Minibinder variants against a Synechocystis DUF4352 domain-containing protein

The target was a DUF4352 domain-containing protein from Synechocystis.

Target sequence: MTSPISGENQGVIMRVDDIVQDGRRLQLSVNLQNNSAEEVEFLYSFLEVRDQDNNLLSSFADSLPPSLPGDRQVYNGTIELFGPLPDSVRSVSIRLASYPDEKVKLQIDAIPIP

Starting binder sequence: NEEEELERAVEEIKEEIEVDDEEAIEEYVREGLSEDEAREALEAALKVLENRIRDQIRIAKELGPPYKDAVELLESLLEEVIASQ

The two are predicted to dock like this:
């Protein structure tokens, strides 16, 4: 079954391939693909992960390229949520914008948390 | 403004790097984490810090030559954080 969860903007696609809880960590396996003709740069410390009530959650991205070539290739990485998730969290959203001008704005909503 | 944000970020990064790993672990344990949980929290914090430093380097380079010294400082701090992992 393909992942049902993705966001696309300006030819750039982010997909959530898997959600794995390992003890105290929640890991989202994600990928990026740039189907546009232009390289897109991201600053991953500006990545925002929020719950269904818009509360900012602690997260970091790992293994994703800071410079995403316009080569239509798929680049895999992870987004880690750390610290104890409150029991109230049912879903999360991801927001990431290109740098420096935020022309590409990726948003994935309602990612279910098991 | 971007210049003030860069200066603040650099100061925060320097302060965070100066925190000793054993002291950070002890603080996490005092907050109620097990030793294993504390080590995982430290690992996550170092990854967050690494990402922040890489991003501030990109920001400083985009601001241009007046910030060359900030770039060099941040690159040195990045090497330090990577070595501590």
């Amino acid at each position: 079954m393909t992942s049902p969860i993705s966001g696309e903007n300006q030819g750039v696609i982010m997909r959530v391939d898997d959600i794995v809880q390992d003890g105290r960590r929640l890991q989202l396996s994600v990928n990026l693909q740039n189907n546009s003709a232009e390289e897109v740069e991201f600053l991953y410390s500006f990545l925002e992960v929020r719950d269904q009530d818009n509360n900012l959650l602690s997260s970091f991205a790992d293994s994703l390229p800071p410079s995403l070539p316009g080569d239509r290739q798929v680049y895999n990485g992870t987004i880690e949520l750390f610290g104890p998730l409150p029991d109230s969290v049912r879903s999360v959203s991801i927001r990431l914008a290109s740098y420096p001008d935020e022309k590409v704005k990726l948003q994935i909503d309602a990612i279910p948390i098991p | 403004n971007e210049e003030e944000e860069l200066e603040r970020a650099v100061e925060e990064i320097k302060e965070e790097i100066e925190v000793d790993d054993e002291e950070a672990i002890e603080e996490y344990v005092r907050e109620g984490l097990s030793e294993d949980e504390a080590r995982e929290a430290l690992e996550a914090a170092l990854k967050v810090l690494e990402n922040r430093i890489r991003d501030q380097i990109r920001i400083a380079k985009e601001l241009g030559p007046p910030y060359k010294d900030a770039v060099e400082l941040l690159e040195s701090l990045l090497e330090e954080v990577i070595a501590s992992q």

All structures and binding outcomes described here came from computation, and none was measured in an experiment.

The first step was D55V, in the binder's third helix. Asp55 lay against target Leu43 and Ser45, and it hydrogen bonded to the backbone of Tyr44 and Ser45 as well as to the Ser45 side chain. Predicted affinity fell sharply, and the starting design remained the incumbent. The variant could not be placed on the target with confidence. A valine side chain cannot accept hydrogen bonds, so the substitution probably removed a polar anchor at the start of a short target helix.

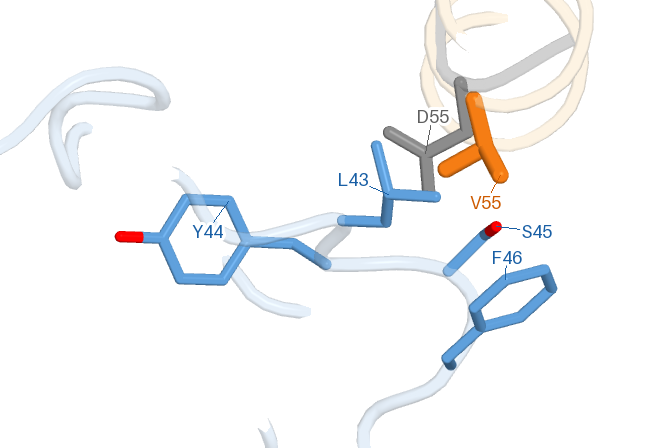
D55V overlaid on the earlier design's pose, with the old side chain in gray, the new one in orange and target Leu43, Tyr44, Ser45 and Phe46 in blue. Throughout, dashed lines are the polar contacts of just the one model drawn; the text goes by what most predictions agree on, which may be fewer bonds.

The second step combined E37W and I59W, near opposite ends of the third helix. Binder Glu37 formed a salt bridge with target Arg24, while Ile59 rested on target Leu43 and Tyr99. The pair was predicted to be strongly deleterious and was dropped. No reliable complex emerged. Tryptophan may have been too large for the space that Ile59 filled, but the salt bridge was removed at the same time, and the two effects could not be separated.

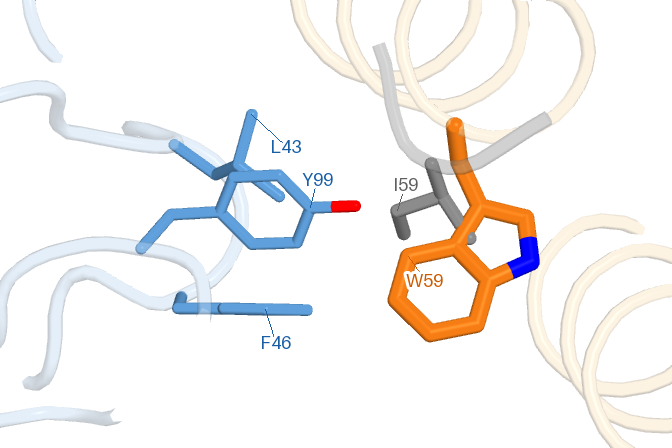
I59W with target Leu43, Phe46 and Tyr99.

Next came E37A with E62I. Binder Glu37 was the partner of target Arg24, and Glu62, late in the third helix, touched target Tyr99 and Pro100. The predicted effect was neutral, so the incumbent stayed. Ala37 still touched Arg24, and Ile62 kept only Tyr99. Binder Arg58 gained contact with target Pro66 and hydrogen bonds to the backbone of Phe42 and Pro66. The salt bridge to Arg24 seemed dispensable, although gains elsewhere may have masked its loss.

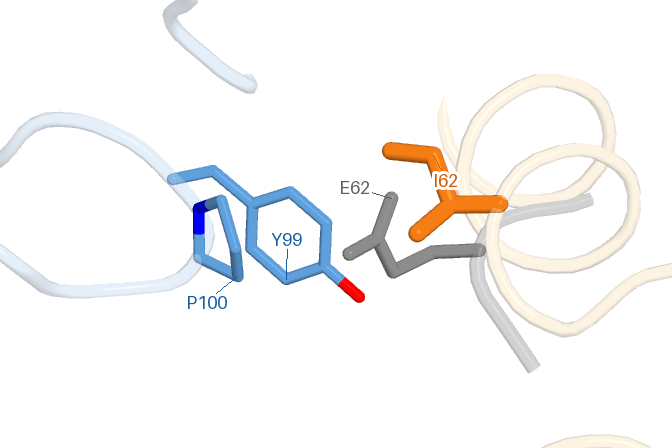
E62I with target Tyr99 and Pro100.

Step four, A24L, changed a residue in the binder's second helix that had no lasting contact with the target. Predicted affinity was essentially unchanged, and the substitution was not kept. Leu24 also stayed clear of the target, which probably explained the result. A contact appeared between binder Leu33 and target Pro84 without any evident benefit.

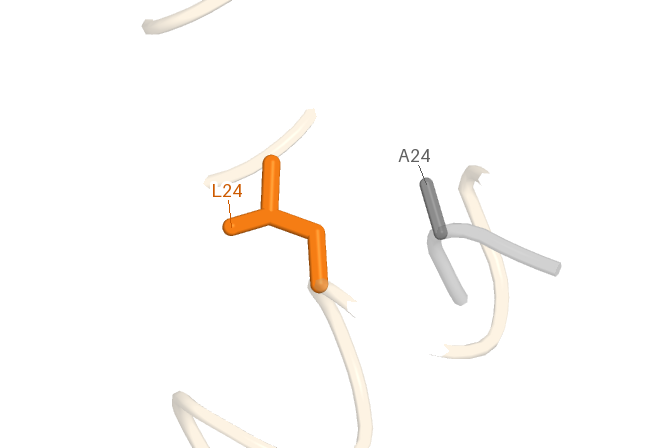
A24L, with no target residue near enough to be drawn.

In step five, N51W replaced an asparagine in the middle of the binder's third helix that hydrogen bonded to the backbone of target Ala61. The variant was far inferior by the score and was set aside. Its position on the target was uncertain. A bond to the backbone requires a close approach, and the bulky indole probably could neither reproduce that bond nor fit the available space.

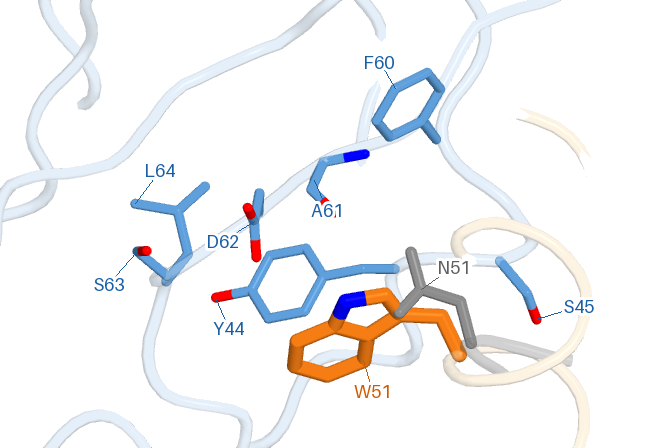
N51W among target Tyr44, Ser45 and Phe60 through Leu64.

Step six was D55W, at the binder aspartate that bonded to target Tyr44 and Ser45 and lay against Leu43. The predicted effect was strongly negative, and Asp55 was retained. The model found no convincing bound arrangement. Tryptophan offered much more nonpolar surface than valine, but that apparently could not stand in for the carboxylate's hydrogen bonds.

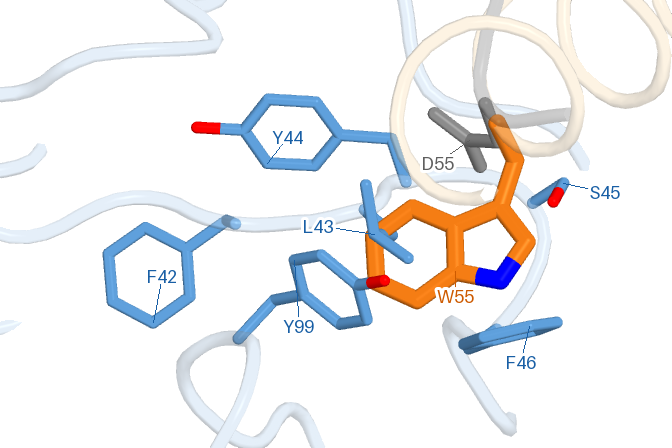
D55W overlaid on the earlier design's pose, with target Phe42 through Phe46 and Tyr99.

The seventh step, E62Q, took the charge off the binder residue that touched target Tyr99 and Pro100 while preserving its length. It was predicted to be neutral and was not carried forward. Gln62 contacted Tyr99 alone. Elsewhere, binder Glu40 gained a salt bridge with target Arg25 and binder Arg58 reached target Pro66, while Glu37 stopped packing against target Arg24. Together with the earlier isoleucine variant, this suggested that a negative charge at position 62 mattered little.

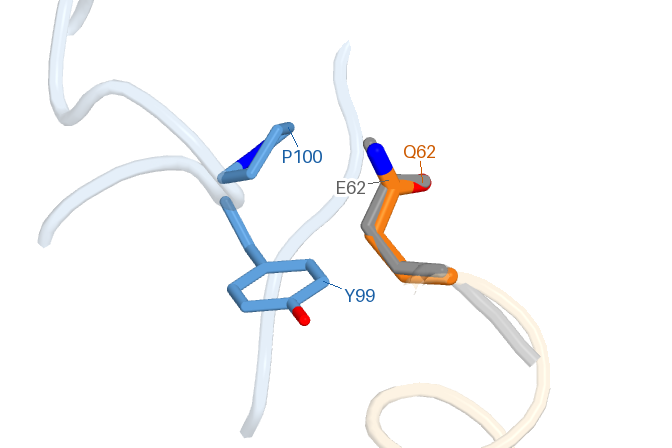
E62Q with target Tyr99 and Pro100.

Step eight paired V48W with D55M. Binder Val48, in the third helix, sat against Phe60 and Phe82 on the target's strands, and Asp55 supplied the hydrogen bonds to target Tyr44 and Ser45. Predicted affinity fell steeply, leaving the incumbent in place. There was no dependable pose from which to read new contacts. The earlier substitutions at position 55 suggested that losing the aspartate was enough to cause this, so the step said little about tryptophan at position 48.

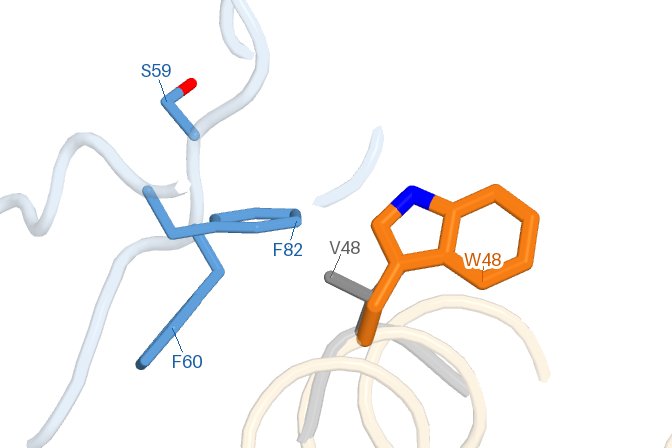
V48W overlaid on the earlier design's pose, with target Ser59, Phe60 and Phe82.

Step nine was R58I. Arg58, one helical turn beyond Asp55 on the binder, lay along target Glu41 and Leu43 and formed a salt bridge with Glu41. Predicted affinity rose, and the variant became the incumbent. Ile58 kept contact with both residues and added target Tyr99. A compact hydrophobic side chain beside binder Ile59 probably covered the Leu43 and Tyr99 patch better, outweighing a salt bridge that may have been weakened by exposure to water.

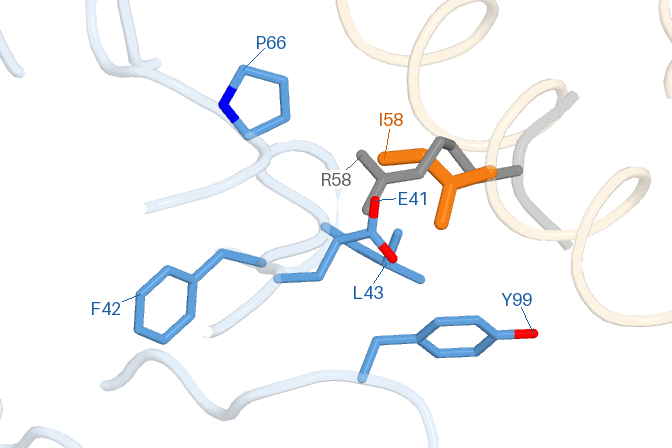
R58I with target Glu41, Phe42, Leu43, Pro66 and Tyr99.

On that background, step ten introduced L33I and E37K. Leu33, in a binder loop, had no persistent target contact, whereas Glu37 paired with target Arg24. The combination was predicted to be highly deleterious and was discarded. Neither new residue held a contact with the target. Since alanine had been tolerated at position 37, repulsion between Lys37 and Arg24 was a likelier cause than the missing salt bridge alone, though an effect of Ile33 on the loop could not be excluded.

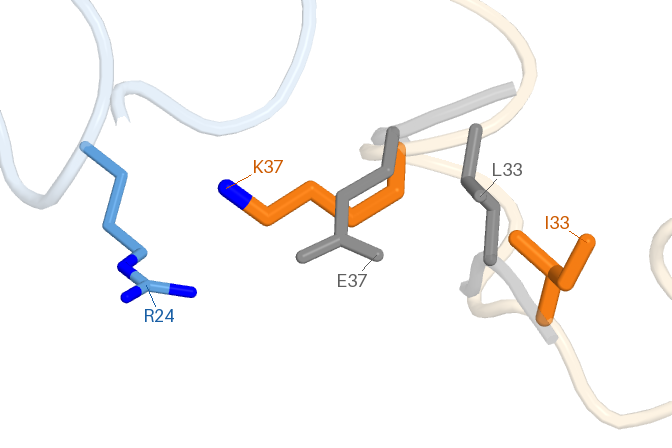
E37K and L33I with target Arg24.

Step eleven made two substitutions in the third helix, E43Y and R52K. Binder Glu43 had no regular partner on the target, and Arg52 only grazed target Ser45. The variant was superior by the score, and both substitutions joined R58I in the incumbent. Tyr43 made light contact with target Phe60 and Asp62, and Lys52 brushed Ser45 as the arginine had. Binder Asn51 now packed against Ser45, while Ile58 lost its contact with target Glu41. These small shifts did not clearly explain the gain, and neither substitution could be credited alone.

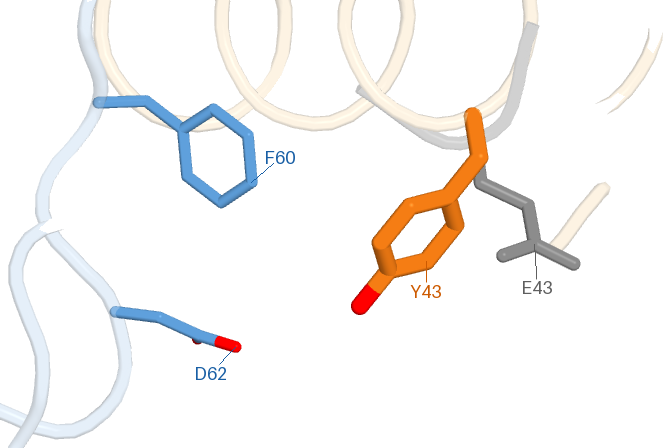
E43Y with target Phe60 and Asp62.

The twelfth step was I58H. In the incumbent, Ile58 rested on target Leu43 and Tyr99. The predicted effect was negative, so isoleucine stayed. His58 hydrogen bonded to target Glu41 and touched Pro66 but left Leu43 and Tyr99. Farther along the interface, binder Tyr43 and Lys47 gained target Phe82, Ala44 lost target Phe60, and Lys47 lost its salt bridge with target Asp62. As with arginine, a polar link to Glu41 seemed to be worth less than good coverage of the hydrophobic patch.

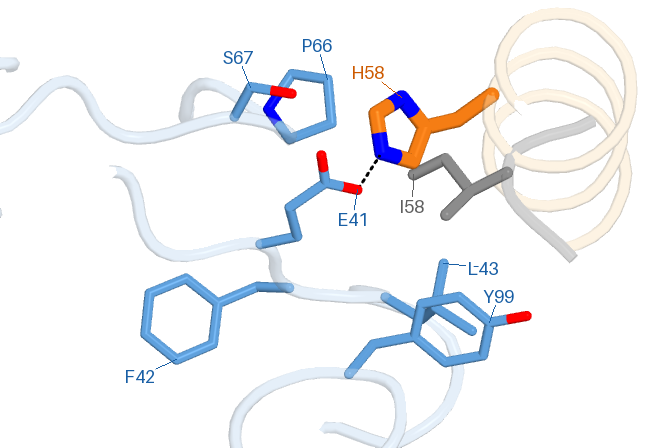
I58H with target Glu41, Phe42, Leu43, Pro66, Ser67 and Tyr99.

Step thirteen, N51E, altered the binder asparagine that touched target Ser45 and bonded to the Ala61 backbone. A large fall in predicted affinity followed, and the substitution was rejected. No trustworthy binding mode was found. Glutamate is longer than asparagine, lacks its hydrogen bond donor and would bring a negative charge near target Asp62. With the tryptophan result, this suggested that the site depended on the size and bonding pattern of the small amide.

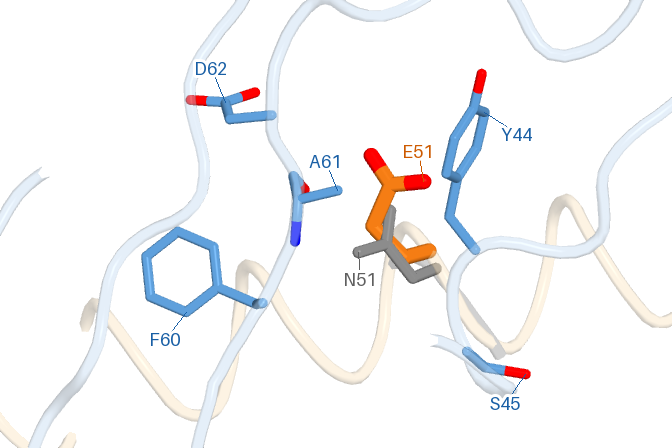
N51E overlaid on the earlier design's pose, with target Tyr44, Ser45, Phe60, Ala61 and Asp62.

Step fourteen combined K52R and Q56R. Binder Lys52 had marginal contact with target Ser45, and Gln56, a turn farther along, had no stable contact. The variant was level with the incumbent by the score and was not adopted. Arg52 skimmed Ser45, and Arg56 found no partner, so both positions seemed peripheral. That arginine could return to position 52 without apparent cost pointed indirectly to Tyr43 as the more useful half of step eleven.

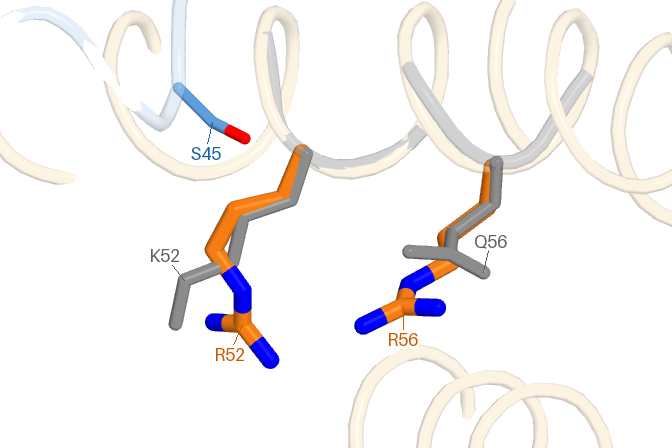
K52R and Q56R with target Ser45.

In step fifteen, A44F and I58W were made together. Binder Ala44, in the third helix, faced target Phe60 and Phe82, and Ile58 covered target Leu43 and Tyr99. Predicted affinity hardly moved, and the incumbent was unchanged. Phe44 spread over target Ser58, Ser59, Phe60, Glu80, Leu81 and Phe82. Trp58 hydrogen bonded to target Glu41 and also touched Leu43, Pro66, Ser67 and Tyr99. Binder Glu40, Ala41 and Asn51 picked up contacts too, but Lys47, Val48 and Glu62 lost their packing against target Asp62, Phe82 and Tyr99, respectively. The large rings may have traded existing contacts for new ones, or one substitution may have offset the other.

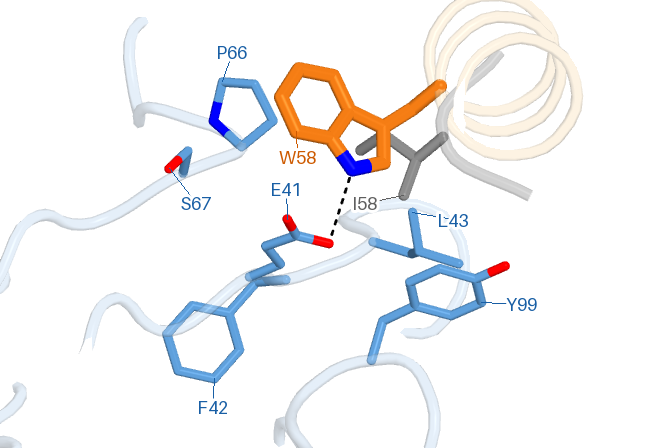
I58W with target Glu41, Phe42, Leu43, Pro66, Ser67 and Tyr99.

Step sixteen was E62H. At this point binder Glu62 touched only target Tyr99. The substitution was predicted to be beneficial and entered the incumbent. His62 lay against both Tyr99 and Pro100. Because glutamine and isoleucine had removed the charge in earlier backgrounds without a gain, the likely advantage was the flat imidazole ring, a shape well suited to packing against tyrosine and proline.

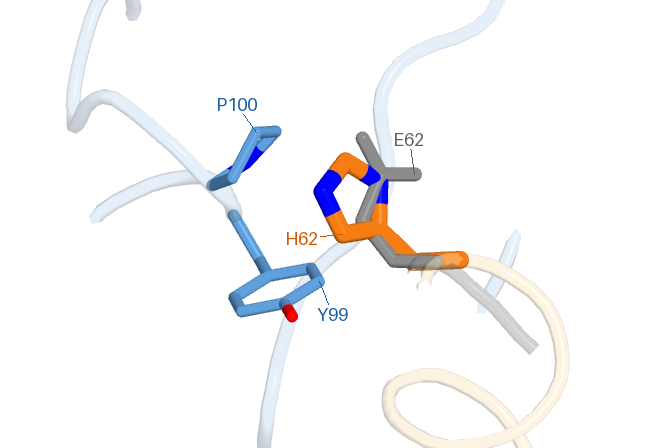
E62H with target Tyr99 and Pro100.

Step seventeen was D55Y. Binder Asp55 still contacted target Leu43 and held its hydrogen bonds to Tyr44 and Ser45. The variant was far inferior to the incumbent by the score and was not kept. It had no well-defined position on the target. As with valine, tryptophan and methionine, the probable cause was the loss of a short carboxylate whose geometry the distant tyrosine hydroxyl could not match.

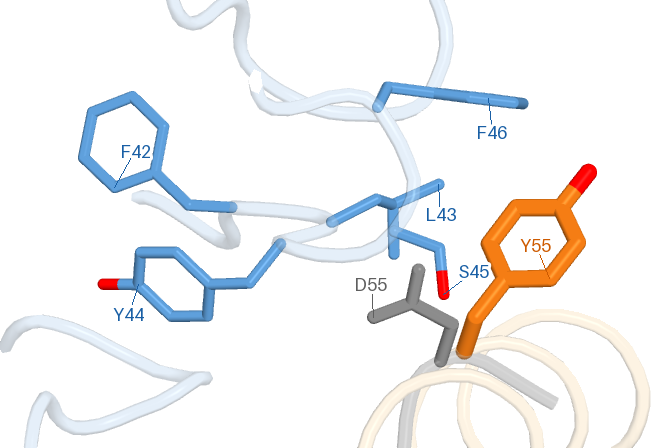
D55Y with target Phe42, Leu43, Tyr44, Ser45 and Phe46.

The best design of the series carried E43Y, R52K, R58I and E62H. It was far superior to the starting design by the score, and its interface was modelled with confidence.

Final binder sequence: NEEEELERAVEEIKEEIEVDDEEAIEEYVREGLSEDEAREALYAALKVLENKIRDQIIIAKHLGPPYKDAVELLESLLEEVIASQ

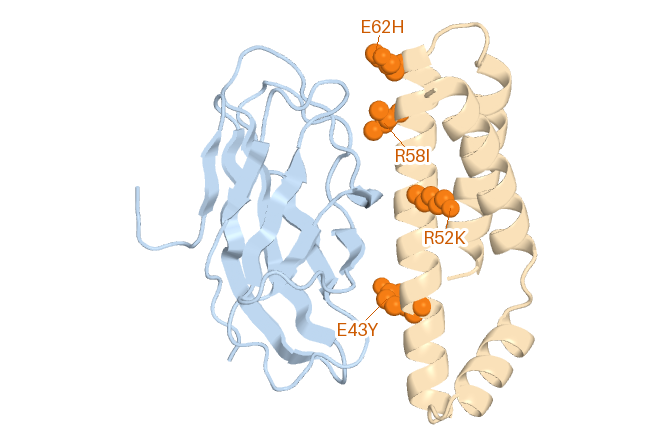
The whole final complex, with the target in pale blue, the binder in pale orange and the side chains that differ from the start as orange spheres.

Overall, the predictions favored a binder that laid one helix across the target, with a polar center between two hydrophobic patches. At the center, binder Asp55 bonded to target Tyr44 and Ser45, and Asn51 bonded to the backbone of target Ala61. Both appeared to need exactly these short polar side chains. On one side, the small nonpolar Ala44 and Val48 covered the patch formed by target Phe60 and Phe82, with Lys47 pairing with target Asp62 and Tyr43 resting on target Arg25 in the final model. On the other side, the predictions favored isoleucines at 58 and 59 against target Leu43 and Tyr99, and histidine at 62 against Tyr99 and Pro100. Glu2, from the binder's first helix, also hydrogen bonded to Tyr99.

The predictions argued most strongly against replacing Asp55 or Asn51, and they preferred hydrophobic packing at position 58 to arginine or histidine directed at target Glu41. With less certainty, because the substitutions came in pairs, they disfavored a positive charge at 37 opposite target Arg24 and tryptophans at 37 and 59. Enlarging positions 44 and 58 together added contacts but brought no predicted gain in affinity.